# Substitutions in a nanobody against a DUF1902 protein

The target was a DUF1902 domain-containing protein, or possibly one domain of it. Its modelled binding site lay mostly on beta strands and extended into the C-terminal loop.

Target sequence: MKEWEVIFADQKGEPSALLLHAEHCPSEEDAARAIRSHLFPVMDELDLNDFQDRIISPTARWLKEHSGVTITSIHEVP

Starting nanobody: QVQLVETGGGLVQPGGSLRLSCTASGFTHSFPLATWYRQAPGKQRELVAVISLSGRFRNYTDSVRGRFTISRDNTKNMVYLQMNSLKPEDTAVYYCNVKGSDSWGQGTQVTVSS

Predicted complex (target, then binder):
């Protein structure tokens, strides 16, 4: 298991970060799901039917459109 | 509990340099972001610089970009701020902070004066 840093701008536009443990680099959508769970832990799974067939990263898109949250970078921590 | 100790401040002339150090202790895990803030008398505390755990993400407020450099040594849980080409408007108490901490250290005074 490796450690990955996910840097994002939070809903106030401020830099924030999460650490994830995974064998491979998390995808944008993996990172977006972790950010959503961190920021909105009681929120039900968003309705992906509106996005799933037409976009690659529906959770990342939802974060940007509804909360202003954007992923800045994902890097392995050595 | 998280403890933050800032050192390295002092009195310097305009154009001078200082290197600030922040020691962070009381952690049971790595801190993913470290920041330097500053607060001048009568002003609100403002963000100066931020660095990620890997060091690959770094950002600065516009007024210090190109003059200040943030770095960290994770083996020692230390964060640094190299300040070059100092100006009187950089005069402030400088604080480090880490994500998730509501605690602040005493800060270190930087005074840039002729």

Numbering runs sequentially along each chain, without an antibody scheme. Every structure, gain, loss and neutral effect described here was computed rather than measured.

Initially, the binder's first complementarity-determining region (CDR1) lay against target Pro15, Ser16, Ala17 and Leu19, while CDR2 gathered around target Glu5 and Ile7. Each candidate was made from the template, meaning the best design so far.

## Serine 52 to glutamine, serine 54 to histidine

This pair came out far behind in the prediction. In the template, these CDR2 serines hydrogen-bonded to target Glu5, and Ser52 also touched target Ile7. The candidate could not be placed reliably, perhaps because larger groups did not fit where small hydroxyls had met the carboxylate.

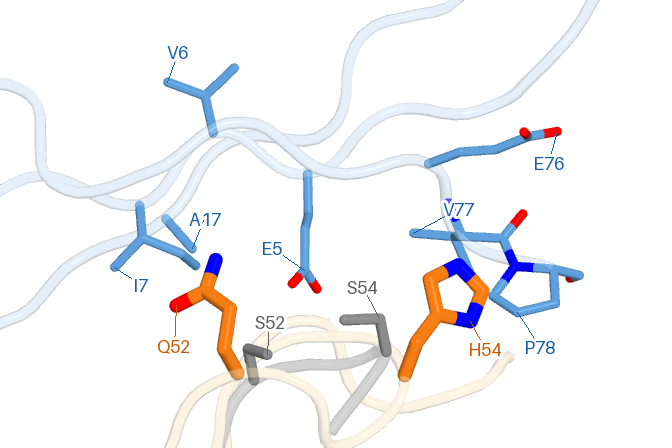
Binder Gln52 and His54 overlaid on the template pose near target Glu5 and Ile7, with old side chains gray, new ones orange and target residues blue. These views use one predicted model apiece and draw its polar contacts as dashes; the text follows the consensus of the predictions, so the two can differ.

## Leucine 33 to isoleucine, serine 52 to aspartate, serine 54 to phenylalanine

The calculation strongly disfavored these substitutions and found no dependable pose. Binder Leu33, in CDR1, had rested on target Pro15, Ser16 and Ala17. Isoleucine altered that shape, while aspartate and phenylalanine removed hydrogen-bond donors facing target Glu5. Any of the three could have contributed.

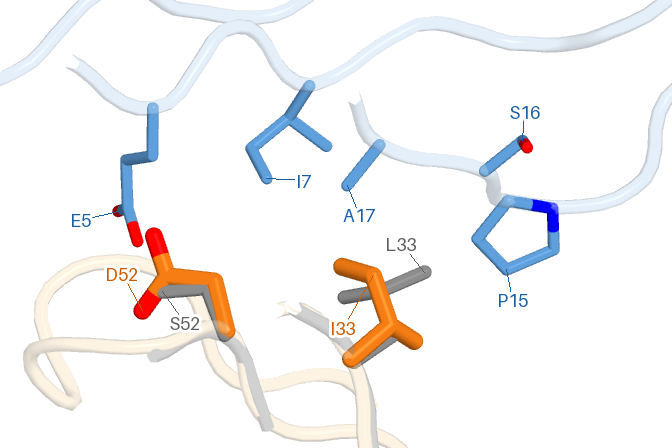
Binder Ile33 and Asp52 overlaid near target Glu5, Pro15 and Ala17.

## Leucine 53 to isoleucine, serine 54 to arginine

A large predicted loss followed. Binder Leu53, in CDR2, had touched target Leu19 and Val77 and bonded through its backbone to Glu5. Branching close to that backbone, or a bulky neighbor, may have disturbed the loop, but the new contacts were uncertain.

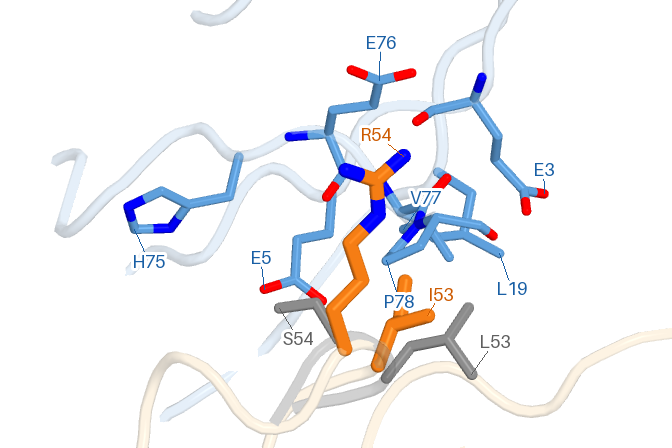
Binder Ile53 and Arg54 overlaid near target Glu5, Leu19 and Val77.

## Serine 52 to isoleucine

This substitution alone made a much poorer predicted binder, with no trustworthy placement. Isoleucine might seem a good partner for target Ile7, but its side chain cannot hydrogen-bond to Glu5. The position apparently needed serine's hydroxyl, its small size, or both.

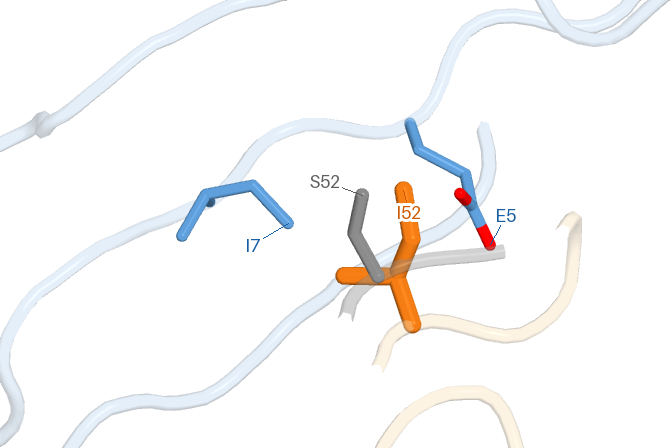
Serine 52 to isoleucine beside target Glu5 and Ile7.

## Phenylalanine 57 to leucine

Leucine was predicted to be highly deleterious. The binder's CDR2 phenylalanine had lain against target Ile7 and Thr72, and without it no convincing complex emerged. Since leucine is also hydrophobic, the ring's reach or flat face probably mattered.

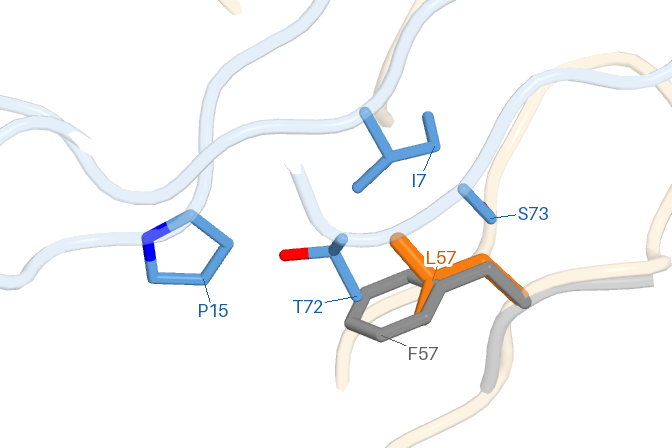
Binder Leu57 overlaid near target Ile7 and Thr72.

## Leucine 33 to aspartate, serine 52 to aspartate

The double aspartate candidate fell far behind in the prediction, and its pose was unresolved. Keeping the old arrangement would have put one charge against target Pro15 and Ala17 and another beside Glu5. Charge burial and repulsion were therefore plausible costs.

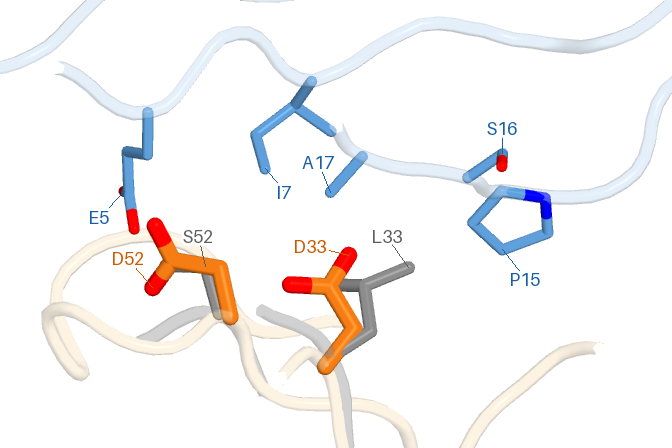
Binder Asp33 and Asp52 overlaid near target Glu5, Pro15 and Ala17.

## Proline 32 to leucine

This CDR1 substitution gave a predicted gain, and the candidate became the template. Proline had touched target Ala17 and Leu19; leucine kept those contacts and also reached Leu18, although binder Leu53 lost contact with target Leu19. The longer hydrophobic side chain probably covered the strand more fully.

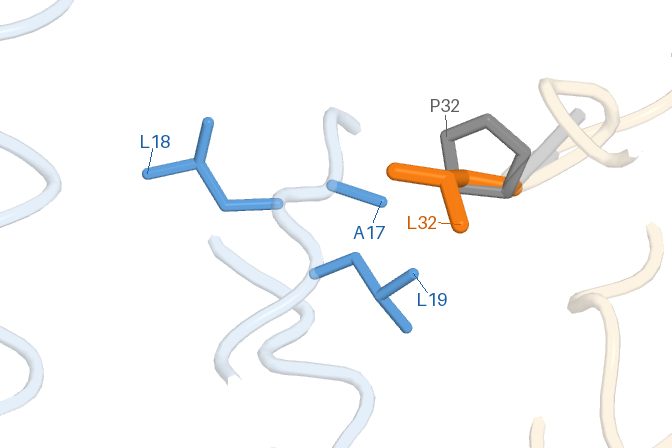
Proline 32 to leucine beside target Ala17, Leu18 and Leu19.

## Serine 52 to leucine, serine 54 to histidine

Against the Leu32 template, this pair was heavily disfavored by the calculation. The hydroxyls that had bonded to target Glu5 were gone, and no reliable arrangement was found, again suggesting little tolerance for bulk there.

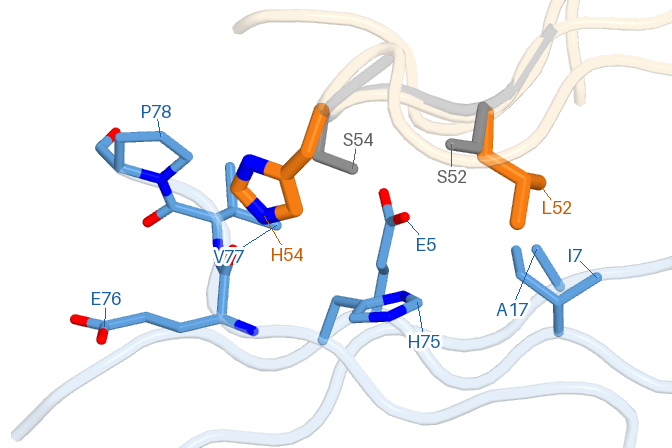
Binder Leu52 and His54 overlaid near target Glu5 and Ile7.

## Histidine 29 to asparagine, serine 54 to tyrosine

The result was a much poorer predicted binder. Neither residue at CDR1 position 29 made steady contact. Tyr54 lay against target Val77 and Pro78 but lacked serine's backbone and side-chain bonds to Glu5.

Elsewhere, binder Leu47 reached target Pro15, and binder Arg56 bonded to the backbone of target Glu76. Binder Ser52 and Leu53 lost their packing against target Ile7 and Val77, respectively. The added contacts apparently could not repay those lost.

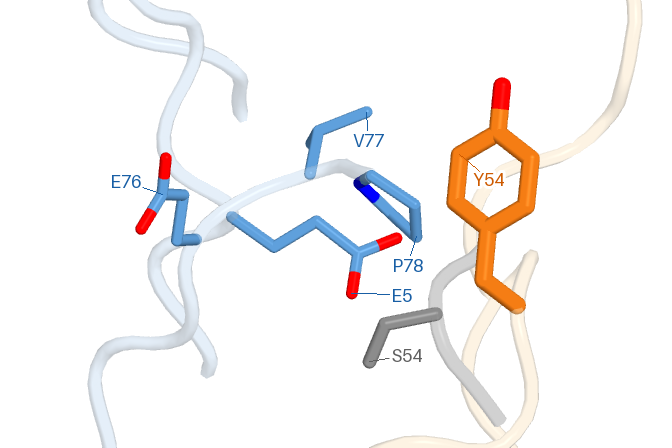
Serine 54 to tyrosine near target Glu5, Val77 and Pro78.

## Leucine 33 to glutamate, serine 52 to asparagine, lysine 99 to arginine

Together these produced a large predicted loss and no credible pose. In the template, Lys99 of CDR3 touched target Ser16, as did binder Leu33. Charge at position 33 or a larger polar group beside target Glu5 could have been responsible, and arginine's effect could not be separated from theirs.

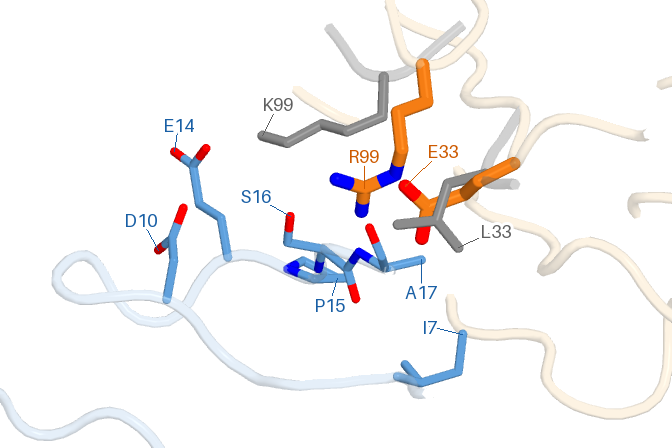
Binder Glu33 and Arg99 overlaid near target Glu14, Pro15 and Ser16.

## Leucine 33 to tryptophan, serine 54 to glycine

This combination was predicted to be strongly deleterious, and its contacts could not be assigned. Tryptophan may have been too large for leucine's place against target Pro15 through Ala17. Glycine removed a hydroxyl directed at target Glu5 and may also have loosened the loop.

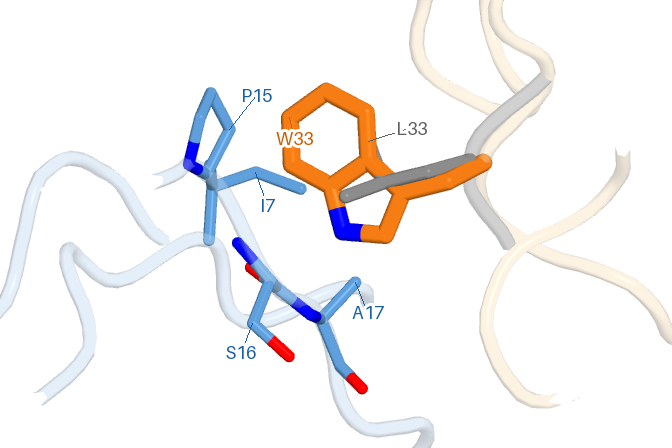
Binder Trp33 overlaid near target Pro15, Ser16 and Ala17.

## Alanine 34 to methionine, arginine 58 to isoleucine

The candidate came out ahead in the prediction, and both substitutions were carried forward. Neither position 34 in CDR1 nor position 58 in CDR2 steadily touched the target, before or after. Binder Ser54 gained packing against target Glu5, but the contacts did not clearly explain the improvement.

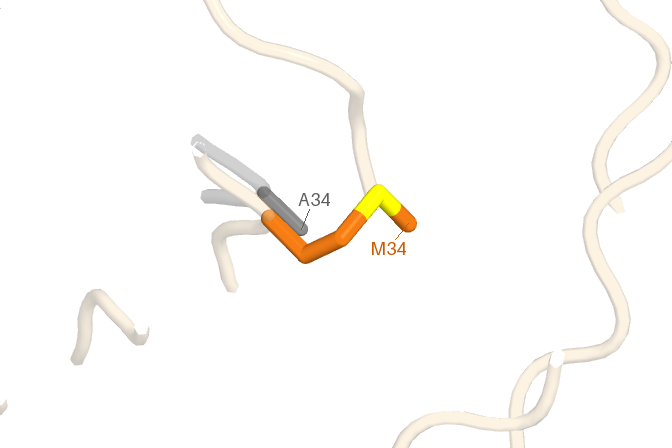
Alanine 34 to methionine, with no target residue close enough to draw.

## Histidine 29 to serine

This substitution was predicted to be about neutral, so the template kept histidine. Binder His29 had only grazed target Glu3 and Leu19, and serine made no persistent contact. Such marginal contacts seemingly contributed little.

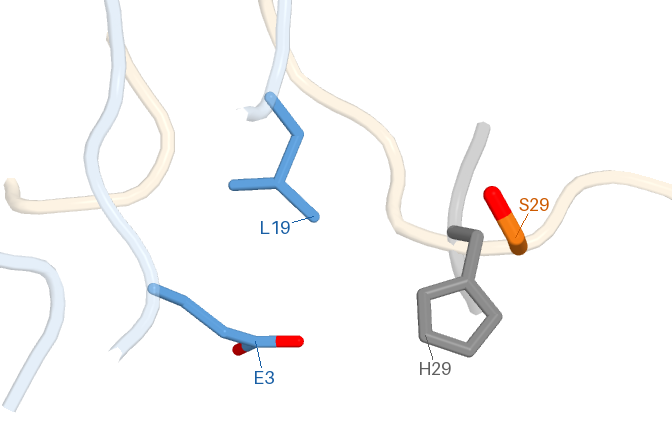
Histidine 29 to serine near target Glu3 and Leu19.

## Phenylalanine 57 to tyrosine, lysine 99 to aspartate, glycine 100 to asparagine

The calculation favored this candidate, which became the template. Binder Tyr57 kept an aromatic ring against target Ile7 and Thr72 but lost the contact phenylalanine had by then made with Pro15. Binder Leu47, in the framework, and Val50, in CDR2, now touched that proline.

In CDR3, Asp99 gave up lysine's salt bridge to target Glu14 and had no steady partner. Asn100 hydrogen-bonded to target Ser16 and the Pro15 backbone, where glycine had made no lasting contact. Binder Ser54 lost its extra packing on target Glu5. The new amide bonds may have outweighed the losses, but no substitution was tested alone.

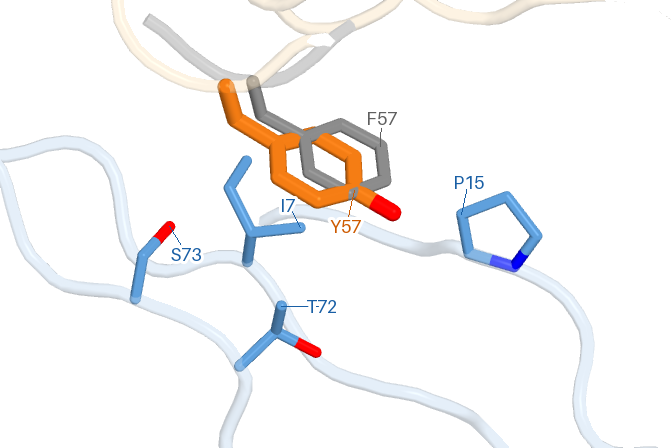
Phenylalanine 57 to tyrosine near target Ile7, Pro15 and Thr72.

## Leucine 33 to aspartate, serine 54 to aspartate

These substitutions brought a large predicted loss, leaving the binder without a well-defined placement. Aspartate probably suited neither leucine's largely nonpolar patch around target Pro15 and Ala17 nor serine's role as a donor to the negatively charged Glu5.

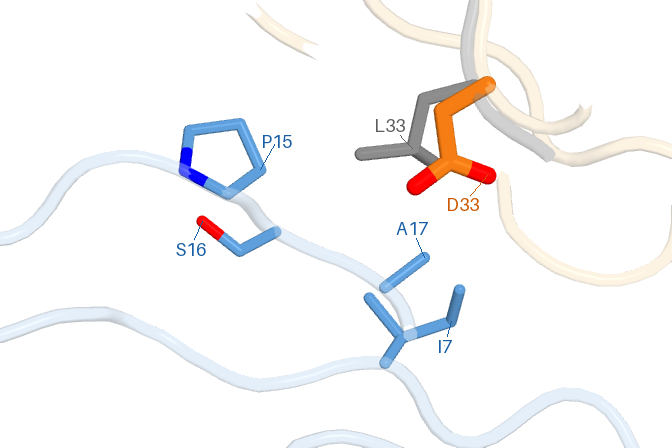
Binder Asp33 overlaid near target Pro15, Ser16 and Ala17.

## Leucine 32 to valine, serine 54 to histidine, arginine 56 to lysine

This candidate came out far behind in the prediction. The shorter Val32 kept target Ala17 and Leu19 but no longer reached Leu18. His54 retained the backbone bond to target Glu5 and touched Val77 and Pro78, yet lost serine's side-chain bond. In the same loop, Lys56 kept arginine's contact with target His75 and added Val77, which binder Leu53 released. As with Tyr54, contacts at the target's tail seemed a poor exchange for bonding to Glu5.

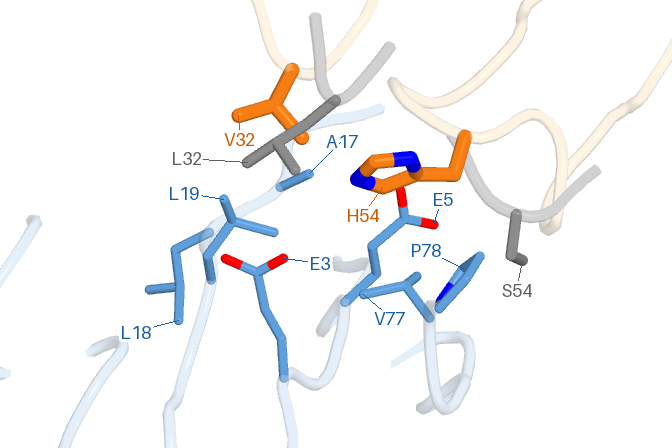
Binder Val32 and His54 near target Glu5, Leu18 and Val77.

## The resulting design and what the predictions favored

The best design carried proline 32 to leucine, alanine 34 to methionine, phenylalanine 57 to tyrosine, arginine 58 to isoleucine, lysine 99 to aspartate and glycine 100 to asparagine. It was a far better predicted binder than the starting nanobody, with a confidently modelled interface.

Final sequence: QVQLVETGGGLVQPGGSLRLSCTASGFTHSFLLMTWYRQAPGKQRELVAVISLSGRYINYTDSVRGRFTISRDNTKNMVYLQMNSLKPEDTAVYYCNVDNSDSWGQGTQVTVSS

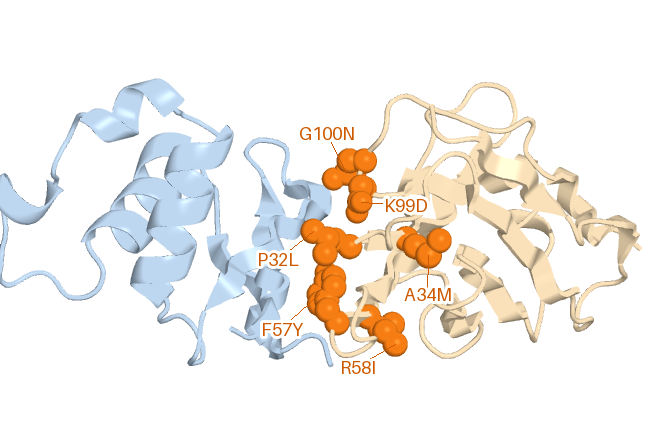
The whole final complex, with the target pale blue, the binder pale orange and side chains that differ from the start as orange spheres.

Around target Glu5, the predictions favored small hydroxyl side chains at binder positions 52 and 54, supported by backbone bonds from Leu53 and Ser54. The evidence was most direct for Ser52, since Ser54 was never changed alone.

Along target Pro15 through Leu19, they favored leucines at binder positions 32 and 33, although only position 32 was tested alone. Over target Ile7 and Thr72, they favored an aromatic ring at position 57. The best design also offered an amide at position 100 to target Pro15 and Ser16, nonpolar Leu47 and Val50 to target Pro15, and Arg56 to target His75.

The changes to avoid, judging by these predictions, were bulky or acidic side chains beside target Glu5, acidic or oversized residues at binder position 33, loss of the ring at position 57, and new contacts with the target's tail at the expense of hydrogen bonds to Glu5.